Biochemist: The target is the PRC barrel domain of ribosome maturation factor RimM from Aquifex aeolicus.

Target sequence: EEEYYAYELVGMEVETDKGKKLGKVERVQDMGPYDALVLDKENLLVPFVSDIVLKVDKENKKIIVKEELL

Starting nanobody, numbered sequentially along the chain: EVQLVESGGGVVQPGGSLRLSCAASGFTLSRHFMYWYRQAAGIERELIASIFIADLTVYVDSVKGRFTISRDNSENTMYLQMNSLRAEDTGLYYCTADEYSKDDDYYDYETAYWGQGTLVTVSS

The predicted pose of the binder on its target:
Amino acid sequence: EEEYYAYELVGMEVETDKGKKLGKVERVQDMGPYDALVLDKENLLVPFVSDIVLKVDKENKKIIVKEELL
Amino acid sequence: EVQLVESGGGVVQPGGSLRLSCAASGFTLSRHFMYWYRQAAGIERELIASIFIADLTVYVDSVKGRFTISRDNSENTMYLQMNSLRAEDTGLYYCTADEYSKDDDYYDYETAYWGQGTLVTVSS
């Protein structure tokens, strides 16, 4: 499991493994058993779980997610 | 009108099993993230199981391996299979869904659809 603080994720770009850009992380919502990324575009919610979140690239400020599961 | 109706609760001995149902009307359940919560007396509601698009599931640690969330899209119904029940599983169980914008341009996470709950009592 990744060890990221919520503030580190806010502002990162989220795109799918097929190259679709979903927006930037506006906030992180605590759901209890997992956190969820709330995106600035279309208020889209992305569960921050390892099956969905494939890569967190802090250097390029990019999060890659599995499009099939969204 | 969107409605969620829970059923399947009851009284069961420790180690027993129950299957809860959440029948949805007014929306297509397969296009929503769906959740089970429970609430014991004097405690806040606890999210215990989630099912996402393509049936990815996540559970709180206390129910992992004992509870299974699933759905049957042809019946527009979500289920919670509860095995190896314990006294601490006693509580009121609710199903819920996120609210989805009808404009397709918006997805509002603030969930508004709650049922009345179904009571599960685990006692010897």
């Amino acid at each position: 499991e990744e060890e990221y603080y919520a503030y580190e994720l806010v502002g990162m770009e989220v795109e799918t493994d097929k190259g679709k850009k979903l927006g930037k992380v506006e906030r992180v919502q605590d759901m209890g058993p997992y956190d969820a990324l709330v995106l600035d575009k279309e208020n889209l919610l992305v569960p921050f779980v390892s099956d969905i979140v494939l890569k967190v690239d802090k250097e390029n400020k990019k999060i890659i997610v599995k499009e099939e599961l969204l | 009108e969107v409605q969620l109706v829970e059923s399947g609760g009851g009284v069961v001995q420790p180690g027993g099993s129950l299957r809860l149902s959440c029948a949805a009307s007014g929306f297509t359940l397969s296009r929503h993230f769906m959740y089970w919560y429970r609430q014991a007396a004097g405690i806040e509601r606890e999210l215990i199981a989630s099912i996402f698009i393509a049936d990815l599931t996540v559970y709180v640690d206390s129910v992992k391996g004992r509870f299974t969330i699933s759905r049957d899209n042809s019946e527009n119904t979500m289920y919670l299979q509860m095995n190896s029940l314990r006294a601490e599983d006693t509580g009121l169980y609710y199903c819920t869904a996120d609210e989805y914008s009808k404009d397709d341009d918006y997805y509002d996470y603030e969930t508004a659809y709650w049922g009345q709950g179904t009571l599960v009592t685990v006692s010897s």

Structural biologist: Every structure and outcome here is a computed prediction, not a laboratory measurement.

Biochemist: In the binder's CDR3, Y107 rests against target L44 and L45. Would you keep the Y107H variant or drop it?

Structural biologist: Keep it; predicted binding improves. H107 forms a backbone-to-backbone hydrogen bond with target L45 and touches target L70. Binder R31 gains a hydrogen bond to the backbone of that same L70, and binder Y106 meets target L44. The smaller ring may let CDR3 settle against the target's strand. This becomes the template, the best design so far, on which we build.

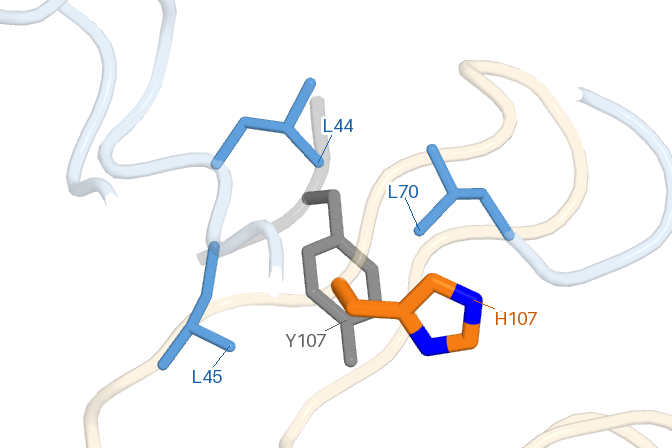
Y107H, with the old side chain gray, the new one orange, and target L44, L45 and L70 blue. Each close-up shows one of several predicted models, with close polar atoms joined by dashes; the description keeps to bonds found in a majority of the models.

Biochemist: Binder Y106 now lies against target E42 and L44. If the Y106D variant were made, would it lose grip?

Structural biologist: Yes, its predicted grip would loosen sharply, with no reliable placement on the target. Aspartate probably fails to cover the leucine as the ring does, and it brings a negative charge near the glutamate.

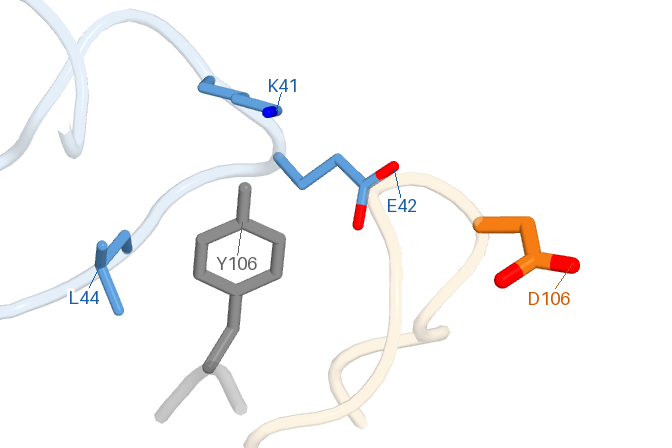
Y106D beside target K41, E42 and L44.

Biochemist: Y109 in CDR3 hydrogen-bonds to target R27 and contacts it along with V38, N43 and L45. Were the binder to carry Y109N, how would it fare?

Structural biologist: Likely worse than the template. N109 finds no lasting partner, and the modelled binder shifts. Its Y100 reaches target L44, but the hydrogen bonds from binder R31 and H107 disappear, as does Y106's contact with that leucine. The large ring seems to help hold the loop in position.

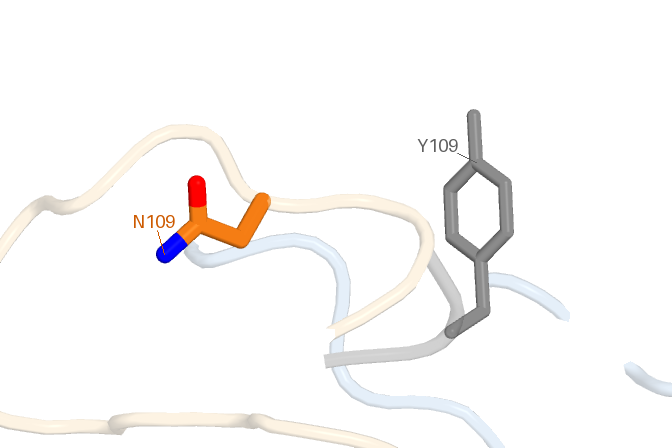
Y109N, with no target residue near enough to be drawn.

Biochemist: V58 in CDR2 sits against target Y34. Would you expect V58A to loosen the binder's hold?

Structural biologist: Yes, the computed hold loosens greatly, and no convincing bound arrangement emerges. Alanine is probably too short to supply the nonpolar surface that valine offers the tyrosine ring.

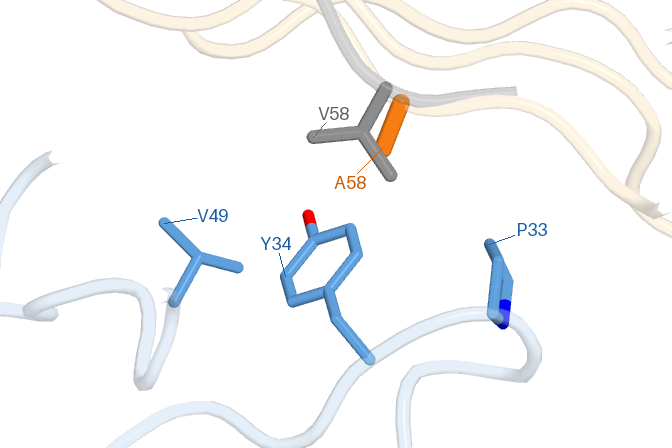
V58A near target P33, Y34 and V49.

Biochemist: L56, also in CDR2, touches target D51 and I52. Would you keep L56I or drop it?

Structural biologist: Keep it; modelled binding improves. I56 retains target D51 and trades I52 for L69. Binder F52 picks up target I52, binder V58 adds target P33, and binder R31 hydrogen-bonds to the backbone of target E68. Binder F33 loses contact with target L45, and binder S50 its hydrogen bond to target Y34. Branching closer to the backbone may help the neighbouring side chains fit. The template now carries Y107H+L56I.

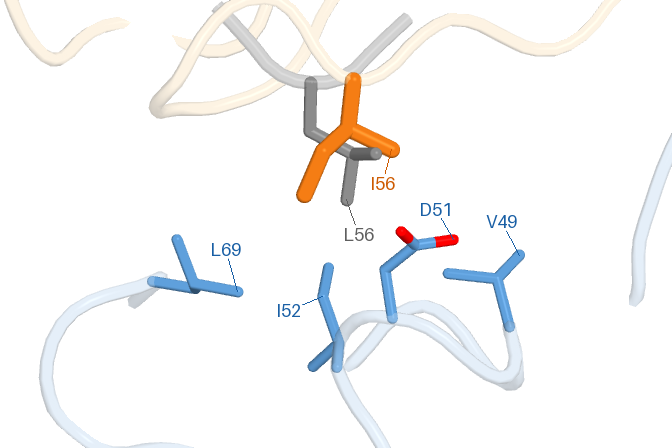
L56I with target V49, D51, I52 and L69.

Biochemist: F52 in CDR2 nestles among target Y34, P47, V49 and I52. Binder Y109 contacts target Q29, M31 and L45, and shares a backbone hydrogen bond with target N43. Would F52L+Y109F lose grip?

Structural biologist: Yes, the expected grip is far weaker, with no dependable pose. Leucine may underfill the hydrophobic patch, or the tyrosine's hydroxyl may matter; this pair cannot separate the two.

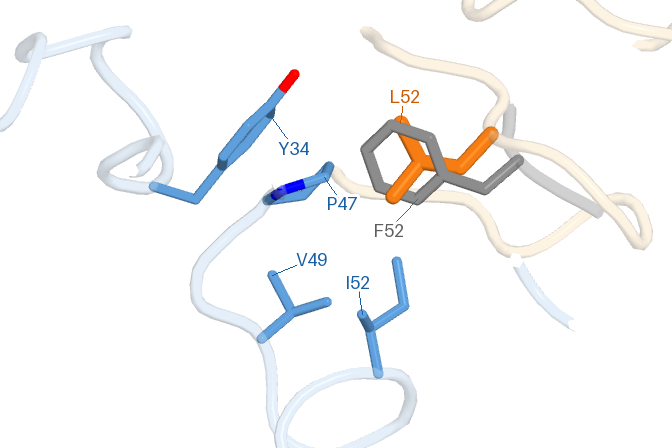
F52L among target Y34, P47, V49 and I52.

Biochemist: K102 in CDR3 has no consistent contact with the target. How would a binder carrying K102Y fare?

Structural biologist: Likely on par with the template. Y102 finds no steady partner in the prediction either, so its ring presumably adds little. Binder R31 loses its hydrogen bond to target E68 at no evident cost. The template keeps K102.

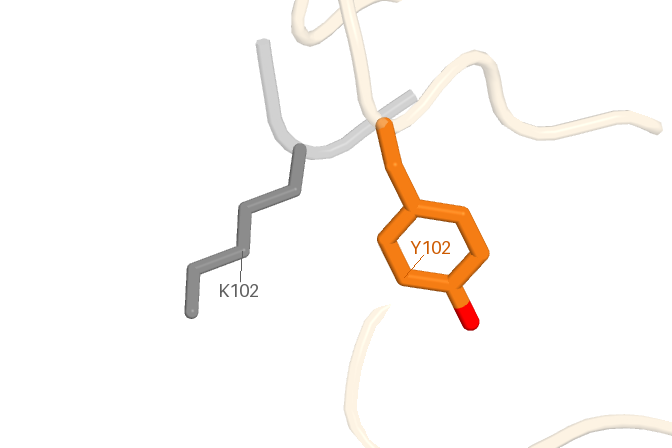
K102Y, with no target residue within drawing range.

Biochemist: S50 in CDR2 now only grazes target Y34. Would you expect S50H to loosen the hold?

Structural biologist: Yes, the predicted hold is much looser, and the binder's placement becomes uncertain. There may be room beside that tyrosine for serine but not for a ring.

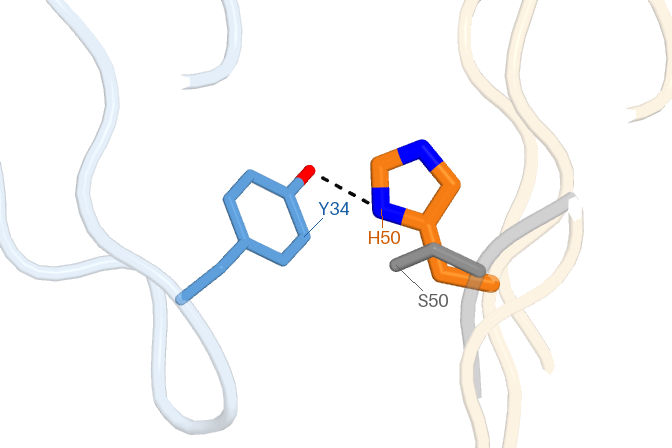
S50H next to target Y34.

Biochemist: Y35 in CDR1 brushes target Y34, and Y59 in CDR2 just reaches target P33. Would you keep Y35I+Y59F or drop it?

Structural biologist: Drop it; computed binding suffers badly, leaving no trustworthy pose. Such faint contacts don't explain the loss, and neither replacement can be blamed alone.

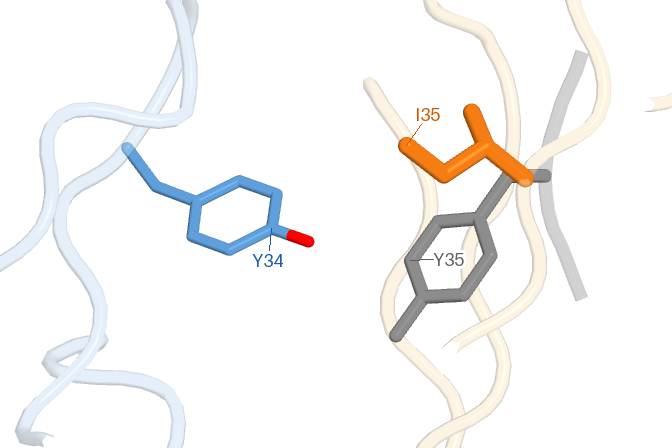
Y35I beside target Y34.

Biochemist: Back to binder F52, amid target Y34, P47, V49 and I52. If F52I alone were made, would it lose grip?

Structural biologist: Yes, its modelled grip would slacken severely, with no clear way of docking. Both this and the earlier leucine variant remove the ring, which suggests that the patch needs a broad aromatic face as well as hydrophobicity.

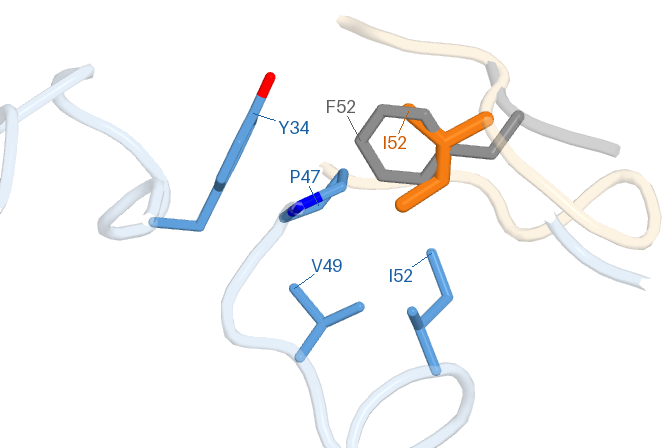
F52I amid target Y34, P47, V49 and I52.

Biochemist: Binder Y59 makes only glancing contact with target P33. How would Y59W fare?

Structural biologist: Likely far worse than the template; the prediction gives no settled complex. The contact doesn't account for that. Both replacements tried here remove the hydroxyl, so tyrosine may support the binder's own structure, but that is tentative.

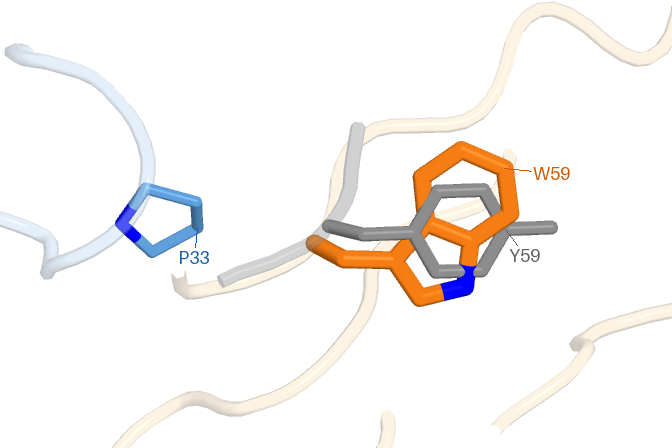
Y59W near target P33.

Biochemist: Binder I56 contacts target D51 and L69, while binder Y106 now skims target K20, L22 and L44. Would you expect I56W+Y106N to loosen the hold?

Structural biologist: Yes, it is predicted to loosen drastically. The binder adopts a different pose, with W56 against target L22, V46, P47, I52 and V65 and hydrogen-bonded to the backbone of target K66. Binder N106 scarcely reaches target R27. Tryptophan's bulk or the missing tyrosine could be responsible; either way, one well-surrounded residue doesn't ensure a better interface.

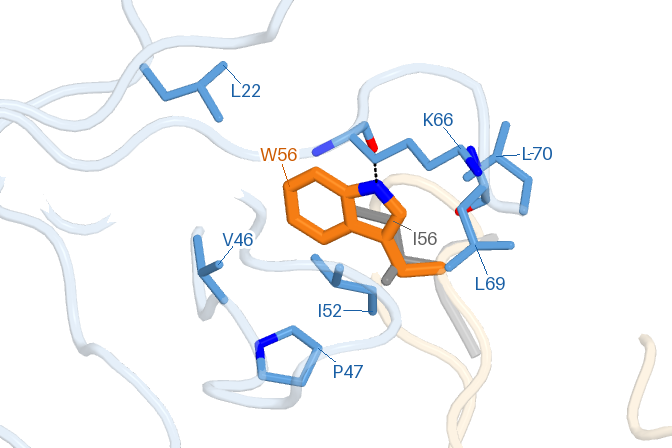
I56W with target residues including L22, V46, P47, I52 and K66.

Biochemist: F33 in CDR1 leans on target P47, and binder Y106 still skims target K20, L22 and L44. Keep F33V+Y106V or drop it?

Structural biologist: Drop it; expected binding falls steeply, and no credible pose remains. The valines probably lack the reach of the rings they replace, though their separate effects are unknown.

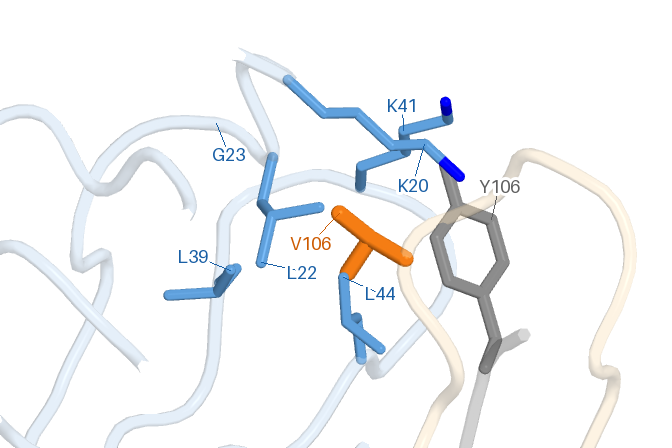
Y106V with target residues including K20, L22, K41 and L44.

Biochemist: Binder V58 now touches both P33 and Y34 of the target. Would a V58G variant lose grip?

Structural biologist: Yes, its computed grip would weaken greatly, with no reliable docking. As with alanine, trimming the side chain probably leaves this target loop uncovered.

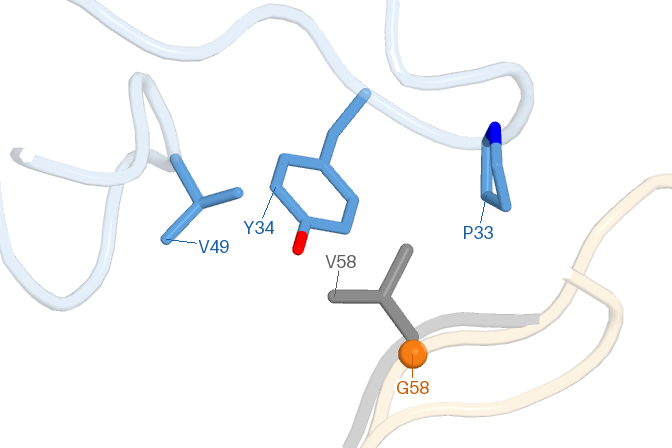
V58G near target P33, Y34 and V49.

Biochemist: With binder F33 resting on target P47, how would F33L fare by itself?

Structural biologist: Likely far worse than the template, with no well-defined predicted pose. Proline rings often stack against aromatic faces, and leucine presumably cannot reproduce that fit.

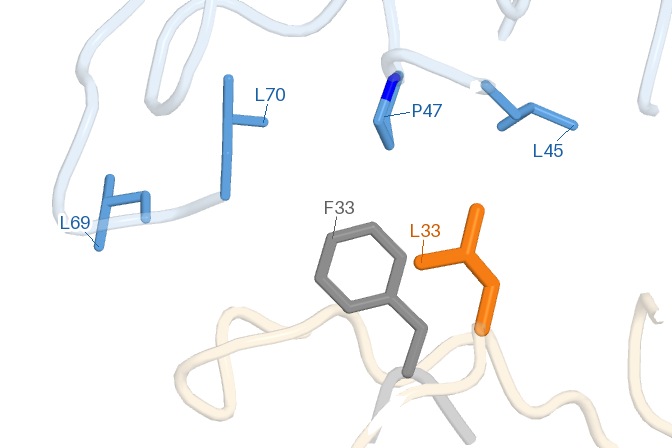
F33L with target L45, P47, L69 and L70.

Biochemist: A54 in CDR2 lightly touches target L69, and D108 in CDR3 hardly meets target N43. Would you expect A54G+D108Y to loosen the hold?

Structural biologist: No, the predicted hold tightens. Y108 hydrogen-bonds to target E42 and lies against both it and L44, while G54 still only brushes target L69. Binder F33 regains target L45, although binder I56 loses target L69 and binder R31 its bond to target E68. The new contacts point to the tyrosine, which also removes a negative charge near a glutamate, but the glycine may contribute. Both replacements join the template.

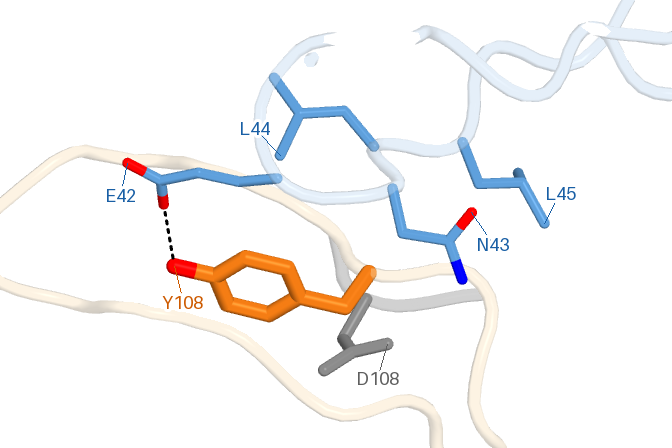
D108Y beside target E42, N43, L44 and L45.

Biochemist: Which design comes out best overall?

Structural biologist: The one carrying A54G+L56I+Y107H+D108Y. It is predicted to bind far better than the starting nanobody, with moderate confidence in its interface.

Its sequence is: EVQLVESGGGVVQPGGSLRLSCAASGFTLSRHFMYWYRQAAGIERELIASIFIGDITVYVDSVKGRFTISRDNSENTMYLQMNSLRAEDTGLYYCTADEYSKDDDYHYYETAYWGQGTLVTVSS

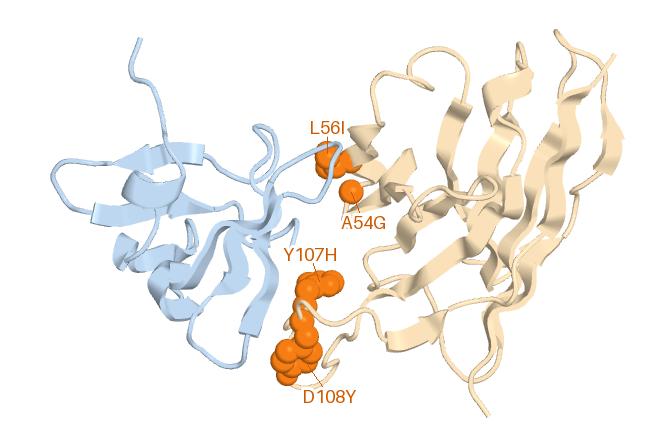
The whole final complex, with the target pale blue, the binder pale orange, and side chains that differ from the start as orange spheres.

Biochemist: So what does this target want from a binder?

Structural biologist: The predictions favor aromatic rings at binder positions 33 and 52, around target P47, and valine at binder position 58, against target P33 and Y34. Nearby in the binder, they prefer isoleucine to leucine at 56 and a small serine to histidine at 50.

Along target residues 42 to 45, they favor a CDR3 with histidine at 107 and tyrosines at 106, 108 and 109, although Y108 is seen only together with G54. Binder H107 and Y109 make backbone hydrogen bonds to the target's strand, while the tyrosine rings cover target L44 and L45.

They argue against making binder F33 or F52 aliphatic, shortening V58, or putting small polar residues at 106 or 109. Light contact is also no sign that a position is free to change: binder S50 and Y59 hardly touch the target, yet a bulkier residue at either sharply weakens predicted binding.